# Mutating a nanobody against a Chloroflexota PCYCGC motif protein

A tryptophan on one of the target's helices is the landmark of this site, with acidic residues nearby and a glycine-containing loop leading to a second helix. The target is a PCYCGC motif-containing (lipo)protein from Chloroflexota, possibly just one domain of it, and the binder is a 117-residue nanobody.

Target sequence: MPAEVQAAGARTQEAYRFAVANRAAAEQVPCYCGCVGLGHVSSYDCYVSEAQADGTLVFDFHAVNCTVCVDITQDQMWLLDGGTSPELIRAYMERHYAAFGPPTPLTAGAAGEMPAMSEH

Starting nanobody: EVQLVESGGGLVQTGGSLRLSCTASGSISSFMLIGWYRQVPGTQYELVAGIVNGTIILYEDSVKGRFTISRDNAKNTLYLQMNSLKPEDTGMYYCAGLDRENRRRSWGQGTQVTVSS

Modelled complex:
Amino acid sequence: MPAEVQAAGARTQEAYRFAVANRAAAEQVPCYCGCVGLGHVSSYDCYVSEAQADGTLVFDFHAVNCTVCVDITQDQMWLLDGGTSPELIRAYMERHYAAFGPPTPLTAGAAGEMPAMSEH
Amino acid sequence: EVQLVESGGGLVQTGGSLRLSCTASGSISSFMLIGWYRQVPGTQYELVAGIVNGTIILYEDSVKGRFTISRDNAKNTLYLQMNSLKPEDTGMYYCAGLDRENRRRSWGQGTQVTVSS
Repeated sequence: MPAEVQAAGARTQEAYRFAVANRAAAEQVPCYCGCVGLGHVSSYDCYVSEAQADGTLVFDFHAVNCTVCVDITQDQMWLLDGGTSPELIRAYMERHYAAFGPPTPLTAGAAGEMPAMSEH
Repeated sequence: EVQLVESGGGLVQTGGSLRLSCTASGSISSFMLIGWYRQVPGTQYELVAGIVNGTIILYEDSVKGRFTISRDNAKNTLYLQMNSLKPEDTGMYYCAGLDRENRRRSWGQGTQVTVSS
């Protein structure tokens, strides 16, 4: 883990470890922190900006200072522990986090629906 | 640790109704997620209906409009009203709660629902 992540609190470090280990799951969940303006398309993008072919990750440090990002990932971990399907996890996130800001768009393959807006 | 005891399962014909009850030994309002799960043979348990953070109600798509989850916090009891039952609803139904602090699910012993053609 990069020094910036290691300096963050335990909840933030746990969220980074989850995103790294569980890319497919993190890509199924939008983020509501306003990072759609940064071109993010899913919760994953708040933690990792690039996954290189040799397995090296280029981390995104947006989540180091983003309480909403970390809360979304922590809630996803709890809901997965509860056996909650991706569809129900997204329904929860919309109901709970929509007041914080617009969701990042998801790819059509990740959610089955995609907002009609730029993903960049 | 909160203990959960289910009741209300049984044999019913297609189109029939059942009401499941789950009584807790302590407060059900403290769970981050409390709900009804069913076990599909050979697979993991799946959430059928749940209450998240005490307010957000979630239903699996296959049961929307037919099942209604509710609770009575004063009695520490969770309910599942199951209407328009289909043979595919057959299964063992469990009440379970997930504590935010320890990430452990507390499980009941289960109640069998069998829907005949």

All structures and outcomes here reflect a prediction model's view of the interface, not lab measurements. Numbering runs sequentially along each chain, without an antibody scheme.

At the start, the binder's CDR1 and CDR3 met the target's W78 and its neighbors, while CDR2 lay along the helix carrying L88, Y92 and R95. A script chose each round's mutations and applied them to the parent, meaning the best design so far.

## Round 1: L58W

The binder's L58, in CDR2, sat against the target's L88, A91 and Y92. I'd call L58W a heavy loser for predicted binding, and it was dropped. No reliable pose emerged, probably because an indole was too bulky for a spot that fitted leucine.

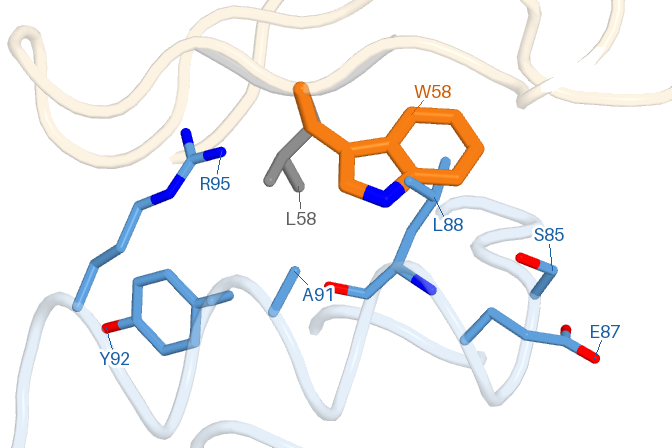
L58W overlaid on the parent's pose near L88, A91 and Y92, with the old side chain gray, the new one orange and target residues blue. Dashes in these pictures mark polar contacts in a single prediction; a bond that most other predictions lack is treated as absent in the text.

## Round 2: R105M

R105 in CDR3 hydrogen-bonded to the backbone of the target's D81 and touched G82. As far as predicted binding went, R105M was beneficial, and it became the parent. Methionine kept only the G82 contact, and the binder's N53 also lost its hydrogen bond to the target's Y92. Those losses don't explain the gain, though an uncharged chain may be easier to bury against glycine.

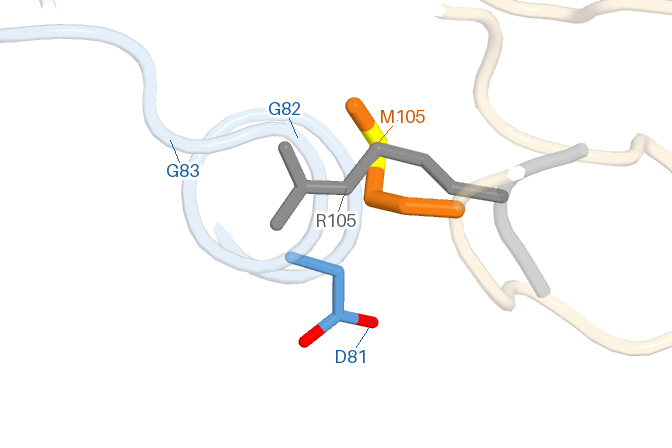
R105M beside the target's D81, G82 and G83.

## Round 3: I57T

I57 in CDR2 made a backbone hydrogen bond to the target's R95. After I57T, predicted affinity was on par with the parent, so isoleucine stayed. Threonine made the same bond, which presumably depended little on the side chain.

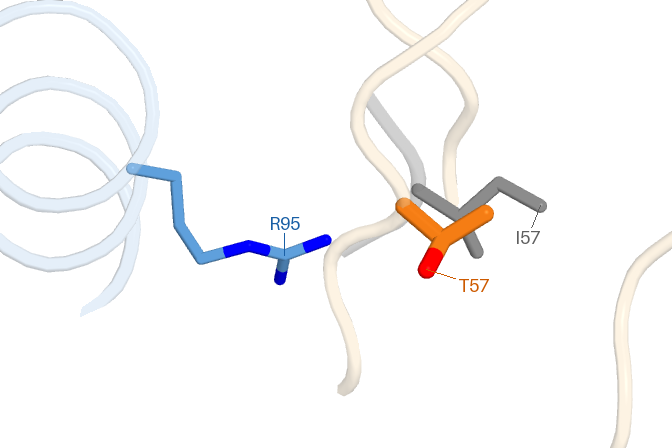
I57T beside the target's R95.

## Round 4: M105Y

The binder's M105 rested on the target's G82. I'd call M105Y a big loser in the predictions, and methionine was kept. The complex could not be modelled with confidence. Arginine and methionine can both bend, so a rigid ring may have been hard to fit against this loop.

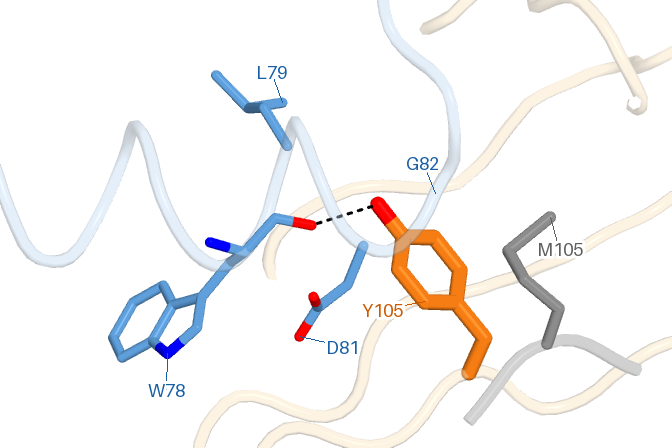
M105Y with the target's W78, L79, D81 and G82.

## Round 5: L98M

L98 in CDR3 lay against the target's W78 and D81. For computed binding, L98M was neutral and was not adopted. Methionine reached the same residues, suggesting that a similarly sized nonpolar chain could do the same job.

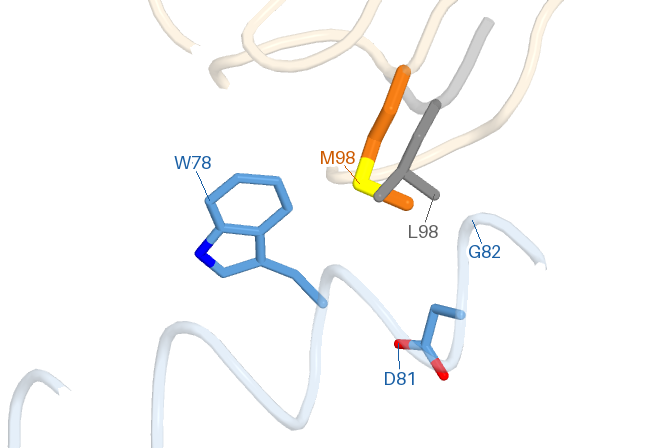
L98M with the target's W78, D81 and G82.

## Round 6: M32V and L98N

M32 in CDR1 and L98 both touched the target's W78, with L98 also reaching D81. After M32V and L98N, predicted affinity fell, and the parent stood.

Both replacements still touched W78. N98 hydrogen-bonded to its backbone but lost D81, and the binder's N53 regained its bond to Y92. Thinner nonpolar cover over the tryptophan may have outweighed those bonds, though neither mutation was tested alone.

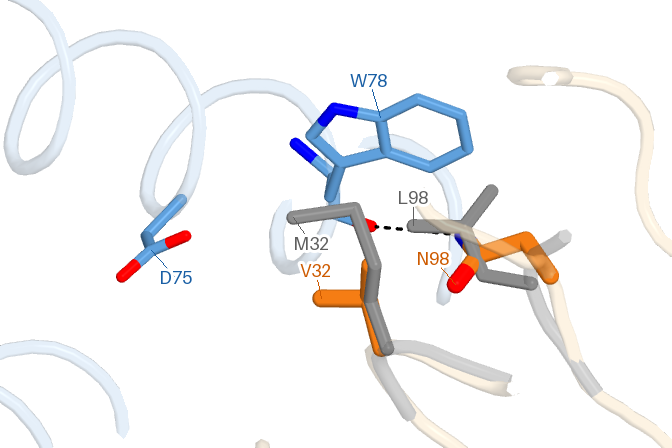
M32V and L98N near the target's D75 and W78, with the parent overlaid on the new pose.

## Round 7: S29L and N53R

Neither S29 in CDR1 nor N53 in CDR2 had a steady target contact in the parent. I'd call S29L with N53R a predicted winner, and both were carried forward.

R53 formed a salt bridge with the target's D75, hydrogen-bonded to Y92 and lay against Y92 and H96. L29 made no consistent contact. Arginine's reach and charge offer a plausible explanation, but the pairing left the credit unassigned.

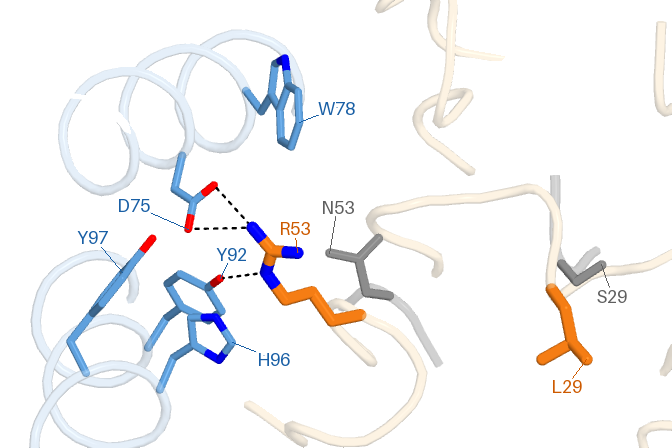
S29L and N53R, with the target's D75, Y92 and H96.

## Round 8: R53W and I56E

R53 linked the target's D75, Y92 and H96, while I56 in CDR2 leaned on Y92, R95 and H96. In terms of predicted binding, R53W with I56E was severely detrimental and was discarded. No dependable pose was found. Removing the partner for D75 or putting a carboxylate against aromatic rings could each have contributed.

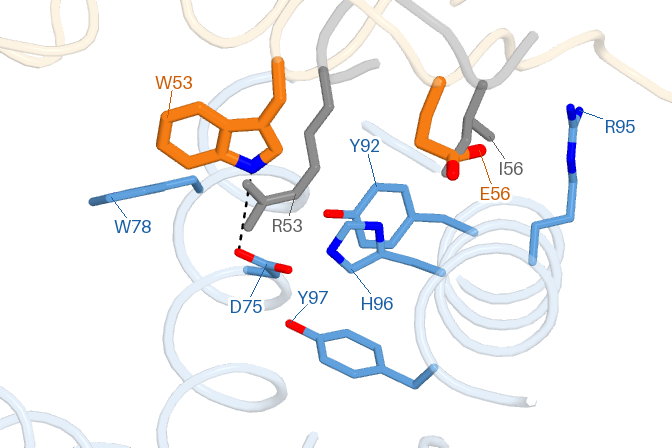
R53W and I56E with the target's D75, Y92, R95 and H96.

## Round 9: I56Y

The binder's I56 contacted the target's Y92, R95 and H96. After I56Y, modelled affinity was below the parent's, so isoleucine remained. Tyrosine kept those neighbors and added a hydrogen bond to H96. The contacts don't account for the loss, although a compact aliphatic group may simply have fitted better.

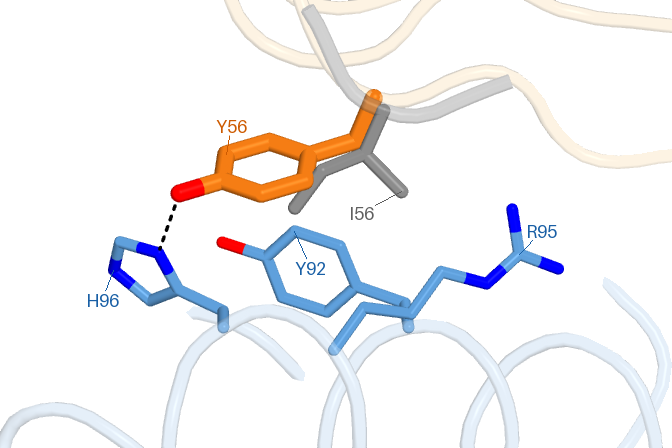
I56Y against the target's Y92, R95 and H96.

## Round 10: R53L and I56H

R53 supplied the salt bridge to the target's D75, and it shared Y92 and H96 with I56. I'd call R53L with I56H a major loser for predicted binding, and neither was kept. The model gave no trustworthy pose. Leucine cannot make a salt bridge and histidine put a polar ring at 56, so either could have been responsible.

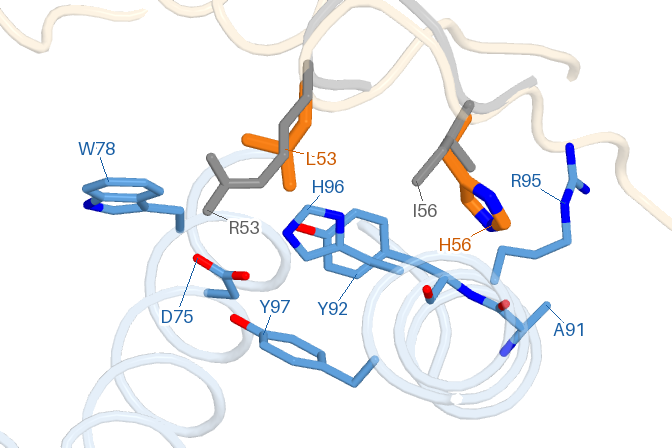
R53L and I56H overlaid on the parent's pose near the target's D75, Y92, R95 and H96.

## Round 11: M32Y and D99L

M32 touched the target's W78, while D99 in CDR3 had no lasting contact. As far as computed binding went, M32Y with D99L was beneficial, and this became the parent.

Y32 lay against W78 and L79 and hydrogen-bonded to D75. L99 only grazed W78, and the binder's I56 lost touch with H96. The ring may have covered more nonpolar surface, while removing an aspartate may have suited this acidic region. The two effects were not separated.

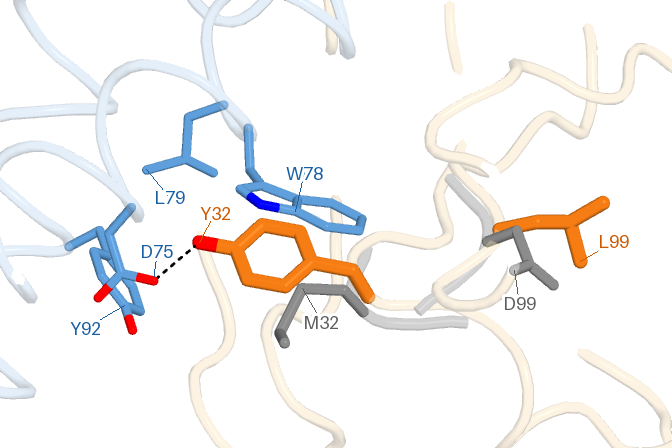
M32Y and D99L with the target's D75, W78 and L79.

## Round 12: R53P and L98N

R53 held the target's D75 and Y92, and L98 covered W78 and D81. After R53P and L98N, predicted affinity declined, and the parent was retained.

P53 merely brushed Y92 and H96, while N98 again touched W78 and bonded to its backbone. The binder's I56 regained H96, but V52 lost L79 and L58 lost A91. CDR2 appeared to have loosened, though either mutation may have cost something.

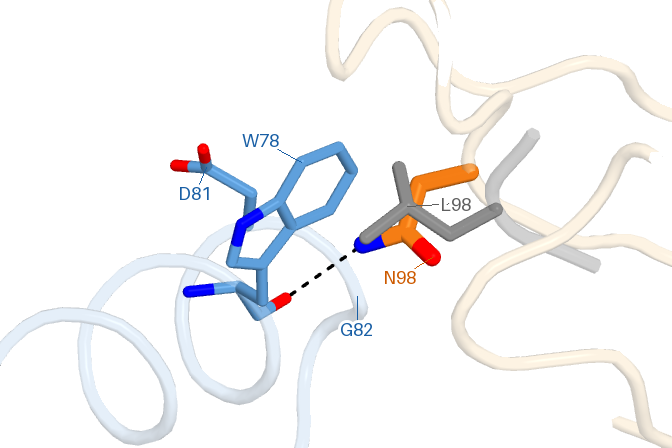
L98N with the target's W78, D81 and G82.

## Round 13: Y59F and L98E

Y59 in CDR2 only skimmed the target's L88, whereas L98 sat against W78 and D81. I'd call Y59F with L98E a large predicted loss, and both were dropped. No convincing pose resulted. I suspect repulsion between the new glutamate and D81, but Y59F was not tested separately.

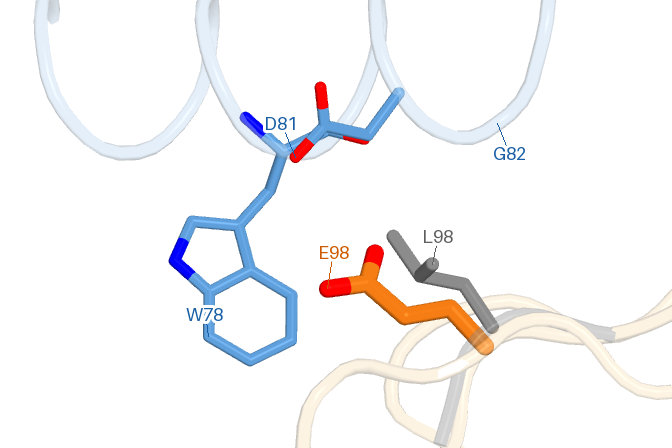
L98E overlaid on the parent's pose near the target's W78, D81 and G82.

## Round 14: Y32F and N102S

Y32 hydrogen-bonded to the target's D75 and touched W78 and L79, while N102 in CDR3 had no regular partner. For predicted binding, Y32F with N102S was neutral, so the parent stayed. F32 contacted all three target residues without the hydrogen bond, and S102 found no steady partner. The ring seemed to be enough.

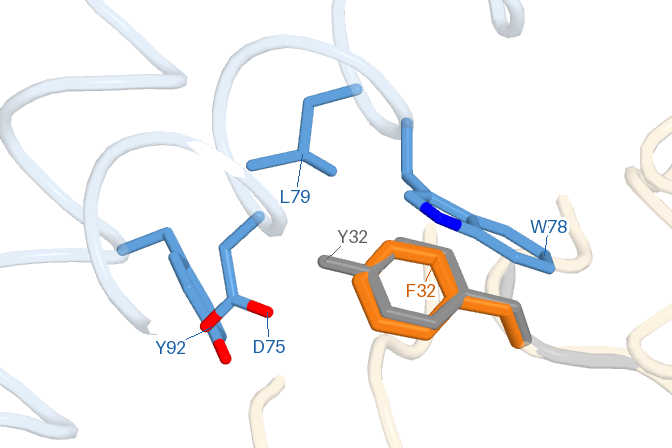
Y32F with the target's D75, W78, L79 and Y92.

## Round 15: Y32F

The parent's Y32 still offered its hydroxyl to the target's D75 and its ring to W78 and L79. After Y32F alone, computed affinity was about level, and tyrosine was kept. Phenylalanine again touched all three. This isolated the hydroxyl as dispensable in the model and suggested that N102S had mattered little.

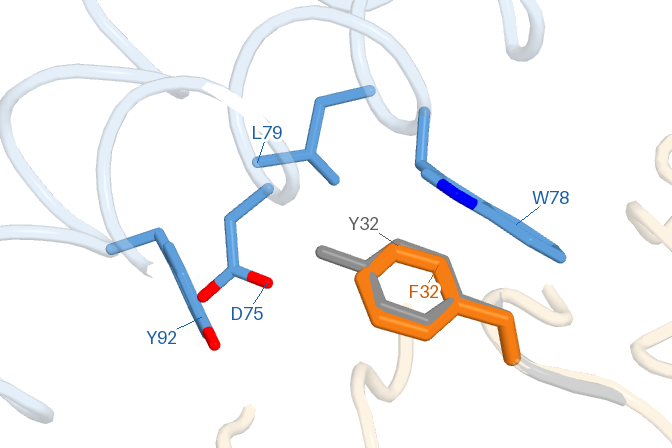
Y32F alone, beside the target's D75, W78 and L79.

## Round 16: L33I and L98Q

L33 in CDR1 rested on the target's G82, and L98 on W78 and D81. I'd call L33I with L98Q a loser for predicted binding, and the pair was not adopted.

I33 left G82 and made only glancing contact with L79 and T84. Q98 kept both neighbors and bonded to the W78 backbone, while the binder's I56 regained H96. A poorer fit at 33 or added polarity at 98 could explain the drop.

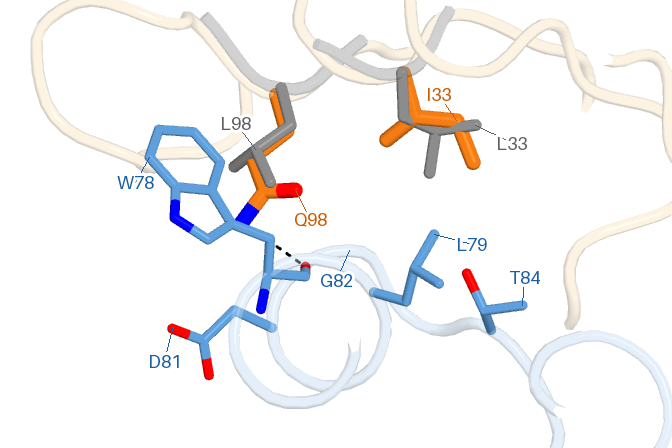
L33I and L98Q with the target's W78, L79, D81, G82 and T84.

## Round 17: V52K and R53H

V52 in CDR2 nestled against the target's L79 and Y92, and R53 bonded to D75 and Y92. As far as modelled binding went, V52K with R53H was strongly detrimental, and the parent stood. The pose could not be established. Lysine brought charge to a nonpolar spot, and histidine probably lacked the reach and charge to hold D75.

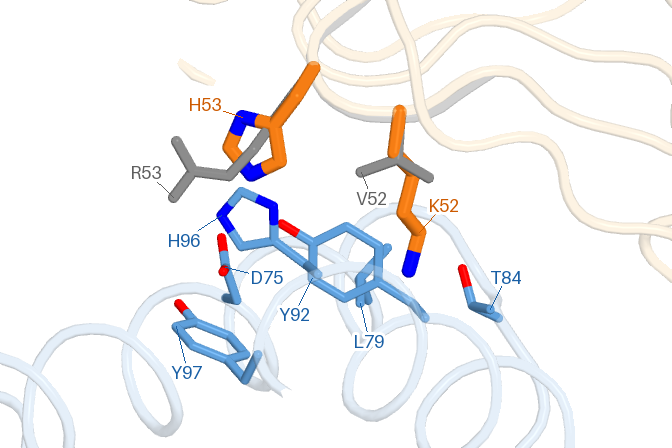
V52K and R53H overlaid on the parent's pose near the target's D75, L79 and Y92.

## What this target wants from a binder

The best design was the one from round 11, carrying S29L, M32Y, N53R, D99L and R105M. Its predicted binding was far better than the starting nanobody's, with a confidently modelled interface.

Final sequence: EVQLVESGGGLVQTGGSLRLSCTASGSILSFYLIGWYRQVPGTQYELVAGIVRGTIILYEDSVKGRFTISRDNAKNTLYLQMNSLKPEDTGMYYCAGLLRENRRMSWGQGTQVTVSS

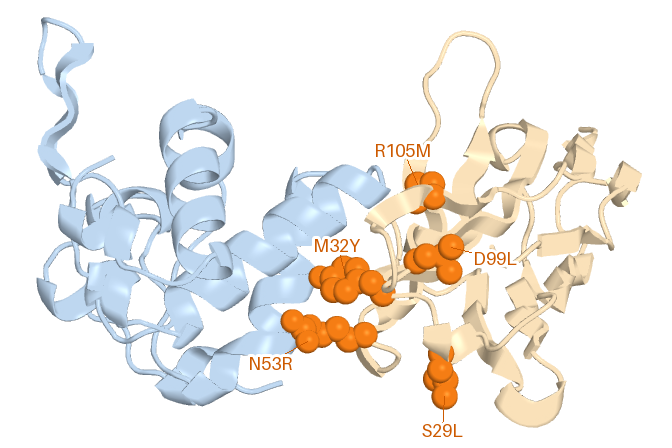
The final complex, with the target pale blue, the binder pale orange and side chains that differ from the start as orange spheres.

Around the target's W78, the predictions favor an aromatic ring at binder position 32, either tyrosine or phenylalanine, and leucine or methionine at 98. Along the second helix, they favor compact aliphatic residues at 52, 56 and 58, which together met Y92. Position 57 contributed through its backbone and tolerated threonine.

The modelled salt bridges paired the binder's R53 with D75 and R103 with E14. The binder's L33 and framework Y37 met G82, and L47 met L88. At 105, methionine was preferred to arginine and tyrosine, although it was not among the final contacts.

The predictions argue against large rings at 56, 58 and 105. Every variant that replaced R53, made 98 polar or charged 52 also fared worse, though each carried a second mutation. Added hydrogen bonds did not reliably help, so I'd put nonpolar fit first and keep the arginines that reach the target's acids.